Client: The target is a peptidoglycan-binding domain-containing protein from Ottowia: MVTAPLPGRPEPAPVVAPARLTLRDAQTRLNGMGYDAGPADGVVGRRTAAALRAFQRDHGLPDSGRLDEATRQALTAPR

The starting antibody Fv, numbered sequentially along each chain, is: VH: QVQLVQSGAEVKKPGSSVKVSCKASGGISSKYSVSWVRQAPGQGLEWMGGIYRVDGYTNYAQKFQGRVTITADESSAYMELSSLRSEDTAVYYCATETYPPVGKLREYWGQGTLVTVSS VL: DIQMTQSPSTLSASVGDRVTITCRASQNVYLLLAWYQQKPGKAPNLLIYKGSNLGTGVPSRFSGSGSGTEFTLTISSLQPDDLATYYCQQQFKLYTFGQGTKVEVK

The two are predicted to dock like this:
Amino acid sequence: MVTAPLPGRPEPAPVVAPARLTLRDAQTRLNGMGYDAGPADGVVGRRTAAALRAFQRDHGLPDSGRLDEATRQALTAPR
Amino acid sequence: QVQLVQSGAEVKKPGSSVKVSCKASGGISSKYSVSWVRQAPGQGLEWMGGIYRVDGYTNYAQKFQGRVTITADESSAYMELSSLRSEDTAVYYCATETYPPVGKLREYWGQGTLVTVSS
Amino acid sequence: DIQMTQSPSTLSASVGDRVTITCRASQNVYLLLAWYQQKPGKAPNLLIYKGSNLGTGVPSRFSGSGSGTEFTLTISSLQPDDLATYYCQQQFKLYTFGQGTKVEVK
Repeated sequence: MVTAPLPGRPEPAPVVAPARLTLRDAQTRLNGMGYDAGPADGVVGRRTAAALRAFQRDHGLPDSGRLDEATRQALTAPR
Repeated sequence: QVQLVQSGAEVKKPGSSVKVSCKASGGISSKYSVSWVRQAPGQGLEWMGGIYRVDGYTNYAQKFQGRVTITADESSAYMELSSLRSEDTAVYYCATETYPPVGKLREYWGQGTLVTVSS
Repeated sequence: DIQMTQSPSTLSASVGDRVTITCRASQNVYLLLAWYQQKPGKAPNLLIYKGSNLGTGVPSRFSGSGSGTEFTLTISSLQPDDLATYYCQQQFKLYTFGQGTKVEVK
């Protein structure tokens, strides 16, 4: 039998993989926060890009207008 | 206008589970989130997890992953903590926030629910 | 996980004093930081969100500043009603509270 690492130490809890926030999910959350992203349809239109920029500016994030990694992280946790 | 009312205090034995409810009165939109925060006696605040009510999406603090389950319906949220230990003795709070159509964040907290875990 | 460290852990000040509390994040949280006040036996109450925005009904003697990894809560003129413990909370990657700062009014 292969010995478990470090007998007597409990195994660490599994690391929760970051939830992958879809564009549709982001649109829903932006709308819920009062940023007008338009329909939550998973398509980047003018309203979605504008909502992303407004969110990014309000939160001191890079003003890309896109669902970049920093923006995804900021939108992932429930608020 | 908005009140979060939590279920009453509980005394539990180690190894059991507890389910605390949080009922929103007034007009909390289903688009908002509910978070659960606990505080052991004499200790600081500890975020446990939350649920995004609009889509049911949940996140949990790594410390509680596997023991906590957060759910919600139209007017209420629920937090269930399993495999209770004495160090889970704490006051458990629910909290939610809303953005009114014009700009201001409002945040509402429940009154807290004491859960005591003792042999 | 993002660690949040507050200083000081406890402070004692007189009515009218300017009080500052600092909060340091282990990594960049941009402006996604909140400050909470908790009075004994009560639920926490939001003071500041997004680094510097006053919560609803919060007196103007409270202010927040900072970005990135270092943030400050300031009470410009301490009042007896400000006896409480103050917590910062990063809101960028899930949520993490600082350990708290207990403010005692002399």

Consultant: Every structure and outcome here comes from computation, with nothing measured.

Client: Light-chain Tyr30 lies against target Leu61, Pro62 and Ala70, while light-chain Tyr95 meets target Ala77 and Pro78, hydrogen-bonding to the latter's backbone. Is binding impaired by Tyr30Arg with Tyr95Arg?

Consultant: Yes, it is predicted to be impaired, and the variant cannot be placed reliably. Charged side chains may suit these largely nonpolar patches poorly. The starting design remains our template.

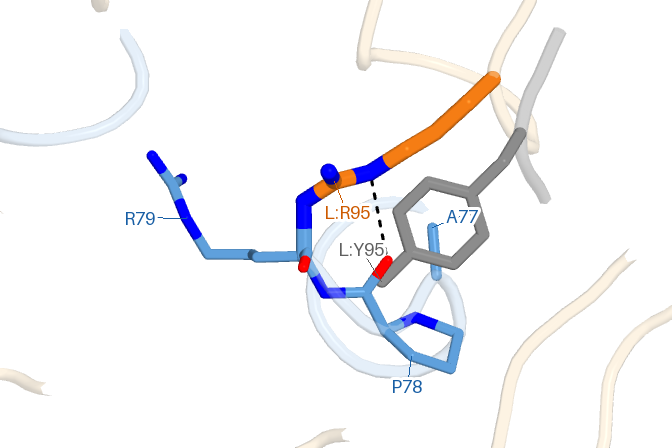
Light-chain Tyr95Arg near target Ala77, Pro78 and Arg79, with the old side chain gray, the new one orange and target residues blue. Throughout, dashed lines are the polar contacts of just the one model drawn; the description keeps to bonds found in a majority of the models.

Client: Heavy-chain Ser35 grazes target Pro78, and light-chain Phe92 covers target Ala70, Gln73 and Ala74. Can Ser35Ala with Phe92Leu out-bind the template?

Consultant: No, it ties in the predictions, so the template stays. Ala35 brushes target Arg79, while Leu92 only skims the old patch and target Leu61. Light-chain Tyr95 moves its hydrogen bond to target Ala77. Small adjustments may offset the looser fit.

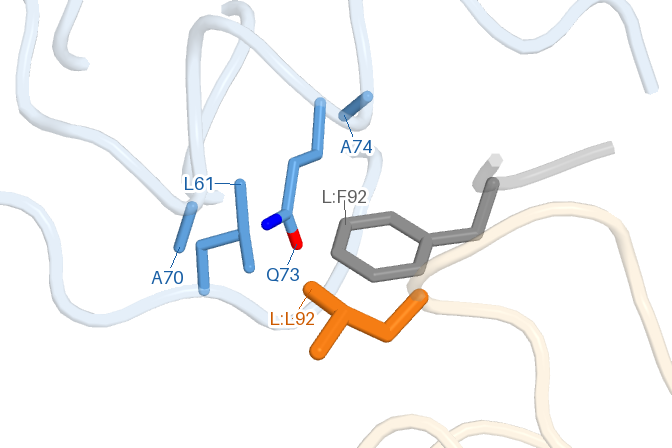
Light-chain Phe92Leu with target Leu61, Ala70, Gln73 and Ala74.

Client: Heavy-chain Tyr52 rests against target Arg29 and Pro78. Is Tyr52Asp bad news for binding, paired with light-chain Phe92Trp at that Ala70 patch?

Consultant: Yes, very bad news in the model, with no dependable placement. Aspartate might complement arginine, but gives up a broad ring surface, and tryptophan may crowd its site. Either could be responsible.

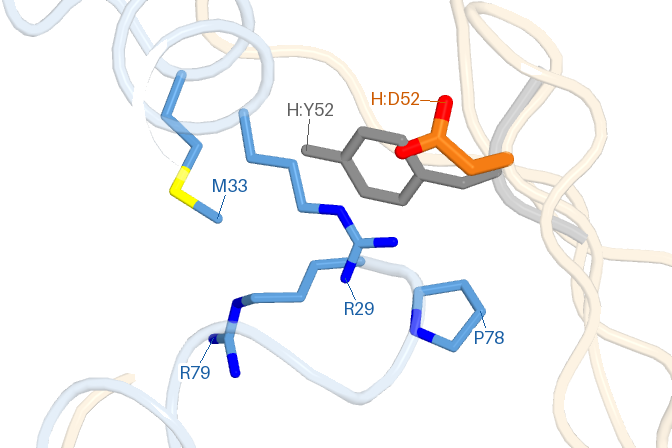
Heavy-chain Tyr52Asp laid onto the earlier pose, near target Arg29, Met33, Pro78 and Arg79.

Client: Light-chain Leu32 touches target His59 and Ala74, the latter shared with light-chain Phe92. Is binding impaired by Leu32Gln with Phe92His?

Consultant: Yes, predicted binding suffers, and the arrangement becomes uncertain. Both substitutions bring polar groups to a hydrophobic contact, where shedding water may cost more than they repay.

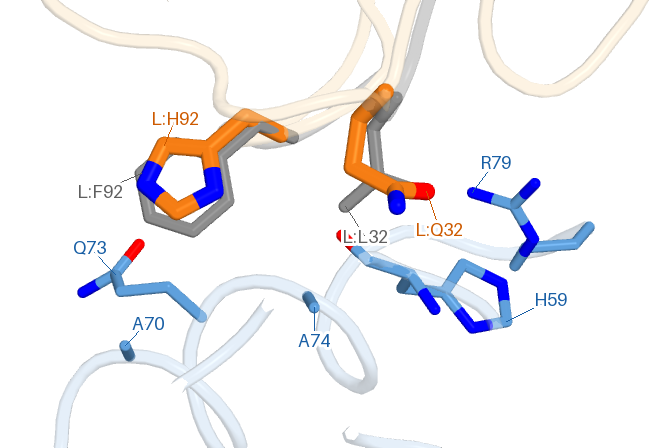
Light-chain Leu32Gln and Phe92His laid onto the earlier pose, near target His59, Ala70, Gln73 and Ala74.

Client: Heavy-chain Gly50 just reaches target Pro78, and light-chain Tyr30 has its Leu61, Pro62 and Ala70 contacts. Can Gly50Val with Tyr30Ile beat the template?

Consultant: No, it is predicted to fall far short, without settling convincingly on the target. Valine's branch near the backbone may fit badly, or isoleucine may be a poor replacement for the flat ring.

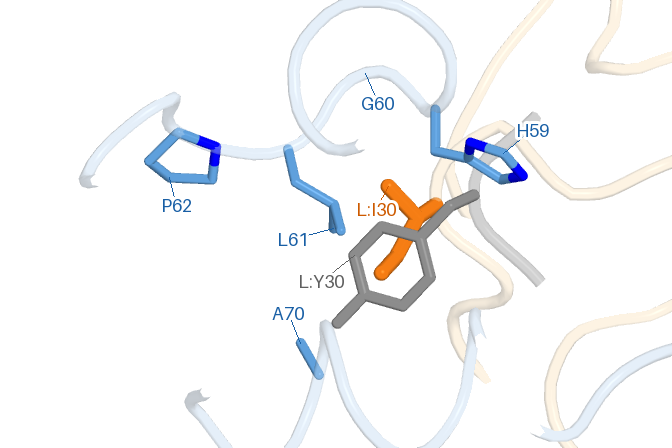
Light-chain Tyr30Ile near target Leu61, Pro62 and Ala70.

Client: Light-chain Leu31 contacts target His59 and Gly60, with a backbone-to-backbone hydrogen bond to His59. Light-chain Lys93 lies along target Gln73. Is Leu31His with Lys93Thr bad news?

Consultant: Yes, the computed outcome is worse, with no trustworthy geometry to inspect. Histidine is more polar than leucine and threonine is shorter than lysine, so either could weaken nonpolar contact.

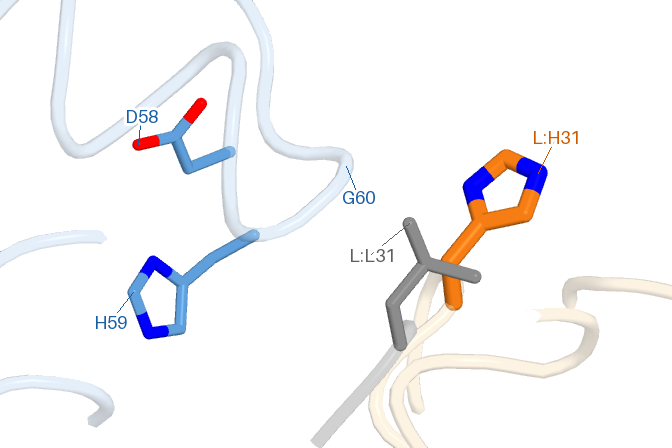
Light-chain Leu31His near target Asp58, His59 and Gly60.

Client: Heavy-chain Tyr52 meets target Arg29 and Pro78, and heavy-chain Tyr57 meets target Arg29 and Thr76. Is binding impaired by Tyr52Trp with Tyr57Trp?

Consultant: Not at all; predicted binding is enhanced, and this becomes the template. Both keep their old contacts. Trp52 adds target Met33 and a hydrogen bond to the Thr76 backbone, while Trp57 extends to target Ala19, Arg20 and Leu21. The larger rings probably bury more surface, though their shares cannot be separated.

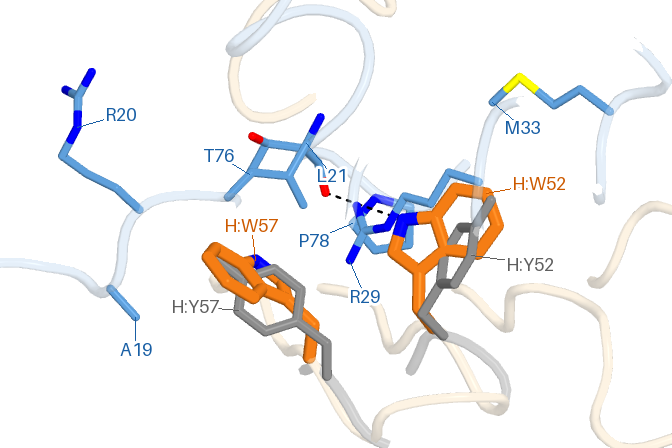
Heavy-chain Tyr52Trp and Tyr57Trp with target Ala19, Arg20, Leu21, Arg29, Met33, Thr76 and Pro78.

Client: Heavy-chain Leu105 brushes target Arg79, and light-chain Lys50 leans on target His59. Can Leu105Trp with Lys50His out-bind this template?

Consultant: No, the modelled result is about even, and neither is kept. His50 hydrogen-bonds to target His59 and the Asp58 backbone, but Trp105 finds no lasting contact. The effects may cancel, or both may be minor.

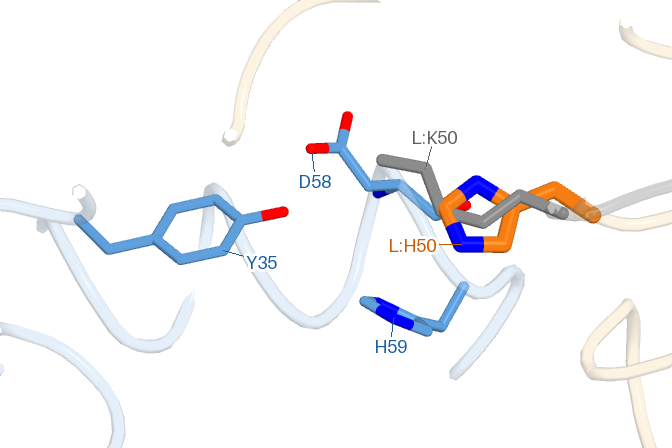
Light-chain Lys50His with target Tyr35, Asp58 and His59.

Client: Light-chain Phe92 still covers target Ala70, Gln73 and Ala74. Is Phe92Leu alone bad news?

Consultant: Yes, it is predicted to bind worse. Leucine only grazes those residues, suggesting that the ring fills this helical surface better, despite new contacts elsewhere with target Leu61 and Leu75. The earlier tie involved another template and a second substitution, either of which could have masked the cost.

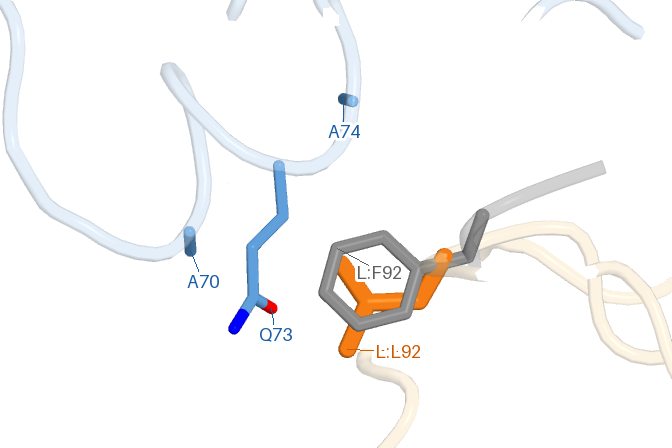
Light-chain Phe92Leu with target Ala70, Gln73 and Ala74.

Client: Heavy-chain Ser33 touches target Pro78 and hydrogen-bonds to the Arg79 backbone. Is binding impaired by Ser33Asn?

Consultant: No, predicted binding is preserved, and the template stands. Asparagine keeps the proline contact but loses the hydrogen bond, which suggests that this bond contributes little.

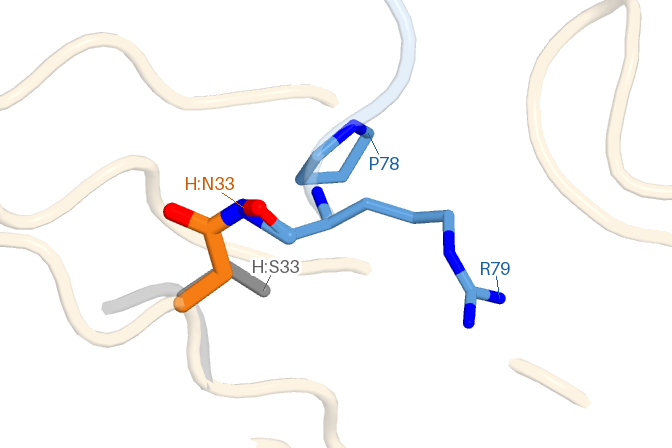
Heavy-chain Ser33Asn near target Pro78 and Arg79, with the old binder laid onto the new pose.

Client: In this template, heavy-chain Ser35 also hydrogen-bonds to the target's Arg79 backbone. Can Ser35Arg do better?

Consultant: No, it ties computationally and is set aside. Arg35 keeps that bond and lies against Arg79, but light-chain Gln91 loses its own hydrogen bond there. One interaction seems to be traded for another.

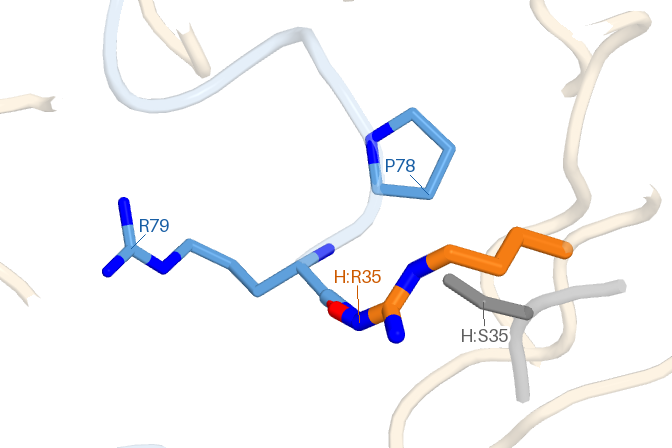
Heavy-chain Ser35Arg with target Pro78 and Arg79.

Client: Heavy-chain Gly50 skims target Pro78, while heavy-chain Trp57 spans target Ala19, Arg20, Leu21, Arg29 and Thr76. Is Gly50Leu with Trp57Met bad news?

Consultant: No, the prediction is good news, and both enter the template. The binder shifts, Leu50 settles against target Ala77, and Met57 retains only light contacts. Heavy-chain Tyr99 gains a hydrogen bond to the target's Arg79 backbone, while heavy-chain Ser33, Trp52 and Asn59 each give up an interaction. Leucine may fill space that glycine leaves empty, with its branch farther out than valine's, but methionine could matter too.

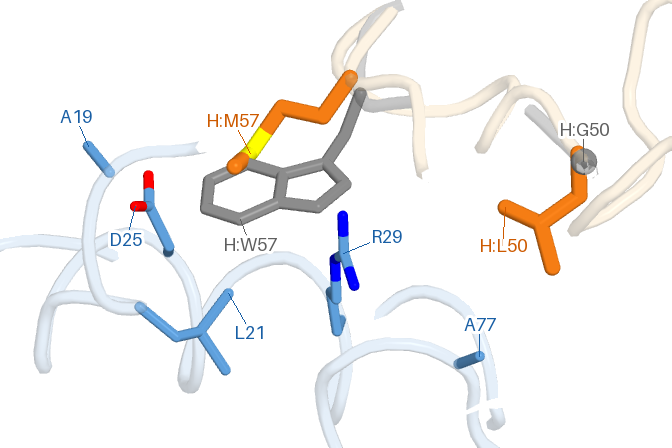
Heavy-chain Gly50Leu and Trp57Met near target Ala19, Leu21, Asp25, Arg29 and Ala77, with the old binder laid onto the new pose.

Client: Heavy-chain Trp52 now contacts target Arg29 and Pro78, and light-chain Phe92 keeps its usual patch. Is binding impaired by Trp52Asp with Phe92Trp?

Consultant: Yes, severely, according to the model, which finds no reliable arrangement. This echoes the earlier step with Asp52 and Trp92, and still cannot distinguish losing one ring from enlarging the other.

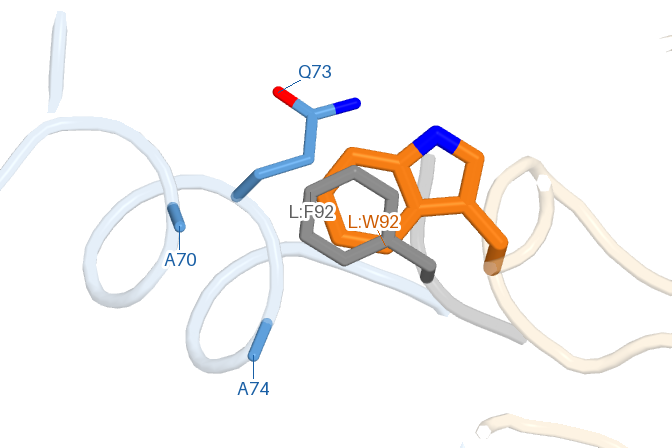
Light-chain Phe92Trp near target Ala70, Gln73 and Ala74.

Client: Heavy-chain Glu107 forms a salt bridge with target Arg79. Can Glu107Gln out-bind the template?

Consultant: No, its predicted binding falls far short. Glutamine makes no persistent target contact, and heavy-chain Tyr99 loses its hydrogen bond, although heavy-chain Leu105 now meets Arg79. Since glutamine is nearly the same size as glutamate, the negative charge is probably what matters.

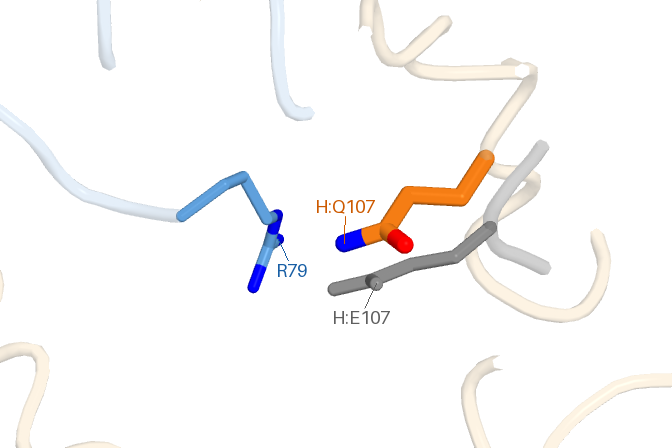
Heavy-chain Glu107Gln with target Arg79.

Client: Light-chain Leu31 sits against target His59 and Gly60. Is Leu31Ile bad news?

Consultant: No, it is good news for predicted binding, and joins the template. Isoleucine touches the same residues, but the pose shifts. Heavy-chain Trp52 regains target Met33, while light-chain Tyr30 loses target Gly60 and light-chain Phe92 loses target Ala74. The different branching may seat the binder better; the contacts alone don't explain the gain.

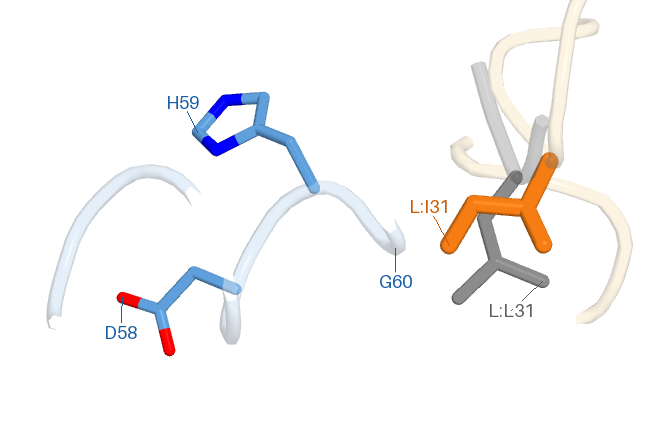
Light-chain Leu31Ile with target Asp58, His59 and Gly60.

Client: Heavy-chain Arg53 and Lys104 have no consistent contact with the target. Is binding impaired by Arg53Gln with Lys104Leu?

Consultant: No, it is preserved in the model, and the template is unchanged. Neither replacement engages the target, which probably explains why removing these positive charges matters so little.

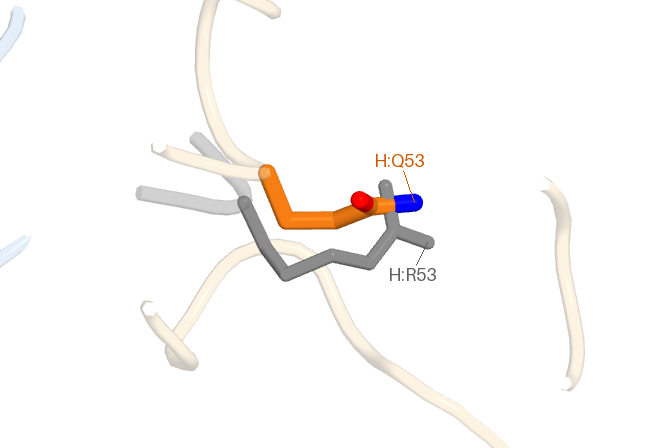
Heavy-chain Arg53Gln, with no target residue close enough to draw.

Client: Light-chain Tyr30 covers target Leu61, Pro62 and Ala70, and light-chain Phe92 meets target Ala70 and Gln73. Can Tyr30Arg with Phe92Tyr beat the template?

Consultant: No, it is predicted to fall well behind. Arg30 keeps only Leu61, whereas Tyr92 keeps its contacts and adds target Ala74. That suggests losing the ring at 30 is costly, though the extra hydroxyl at 92 could also hurt.

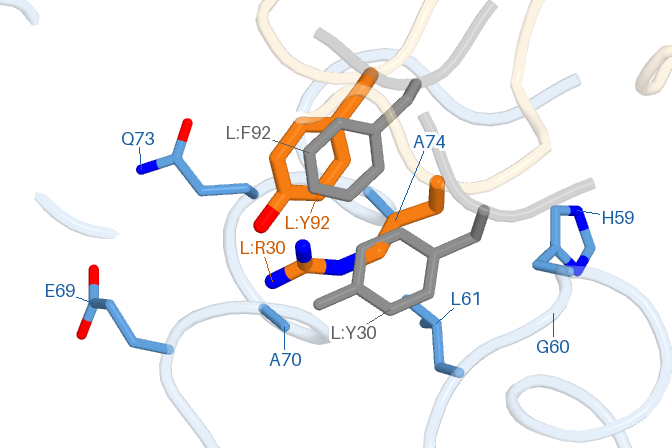
Light-chain Tyr30Arg and Phe92Tyr near target Leu61, Ala70, Gln73 and Ala74.

Client: Light-chain Lys50 touches target His59 and hydrogen-bonds to the Asp58 backbone. Light-chain Leu94 brushes target Thr76 and Ala77. Is Lys50His with Leu94Tyr bad news?

Consultant: Yes, predicted binding is worse. His50 keeps those interactions and adds a hydrogen bond to the target's Arg79 backbone, but Tyr94 only grazes target Gln73, and heavy-chain Tyr99 loses contact with Arg79. His50 appeared in an earlier tie, so the bulky tyrosine is a plausible but unproven cause.

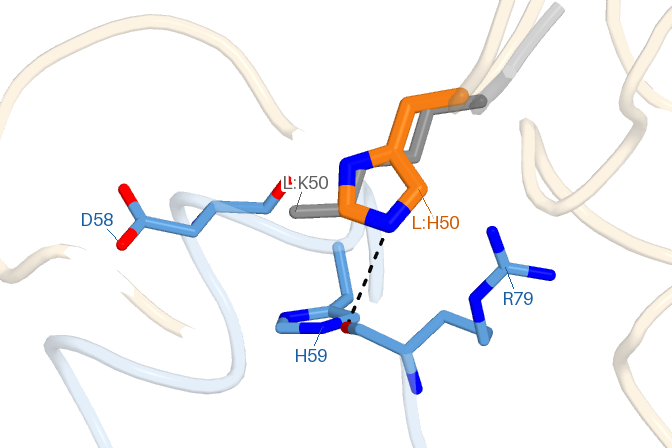
Light-chain Lys50His with target Asp58, His59 and Arg79.

Client: Which design comes out best overall?

Consultant: The template carrying heavy-chain Gly50Leu, Tyr52Trp and Tyr57Met with light-chain Leu31Ile. It is predicted to bind far better than the start, with a confidently modelled interface: VH: QVQLVQSGAEVKKPGSSVKVSCKASGGISSKYSVSWVRQAPGQGLEWMGLIWRVDGMTNYAQKFQGRVTITADESSAYMELSSLRSEDTAVYYCATETYPPVGKLREYWGQGTLVTVSS VL: DIQMTQSPSTLSASVGDRVTITCRASQNVYILLAWYQQKPGKAPNLLIYKGSNLGTGVPSRFSGSGSGTEFTLTISSLQPDDLATYYCQQQFKLYTFGQGTKVEVK

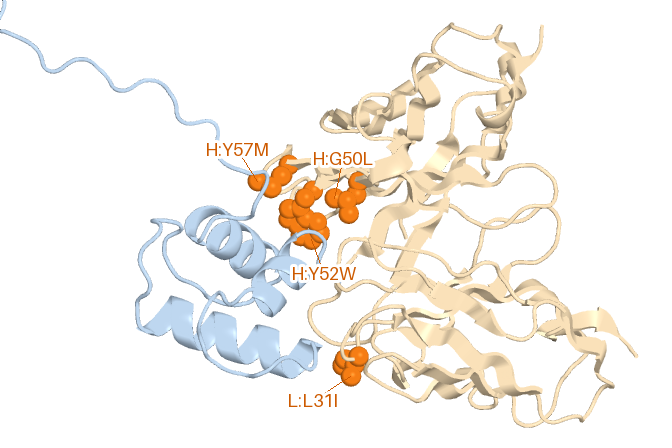
The final complex, with the target pale blue, the binder pale orange and side chains that differ from the start as orange spheres.

Client: What does this target want from a binder?

Consultant: The predictions favor a negative charge at heavy-chain 107 facing target Arg79, with heavy-chain Tyr99 and light-chain Gln91 and Tyr95 around that arginine. They favor tryptophan at heavy-chain 52 against target Arg29, Met33 and Pro78, along with leucine at 50 by target Ala77 and methionine at 57 by target Leu21, though those gains come in pairs. Heavy-chain Asp55 retains a salt bridge to target Arg29, untested by substitution.

On the light chain, they favor Tyr30 over target Leu61 and Pro62, Ile31 and Leu32 against target His59, and Phe92 on the helix bearing target Ala70 and Gln73.

The clearest things to avoid are neutralizing heavy-chain Glu107 and shrinking light-chain Phe92 to leucine. Paired substitutions also argue against charged or more polar replacements at light-chain 30, 31, 32 and 95 or heavy-chain 52. Extra hydrogen bonds alone do not reliably improve predicted binding.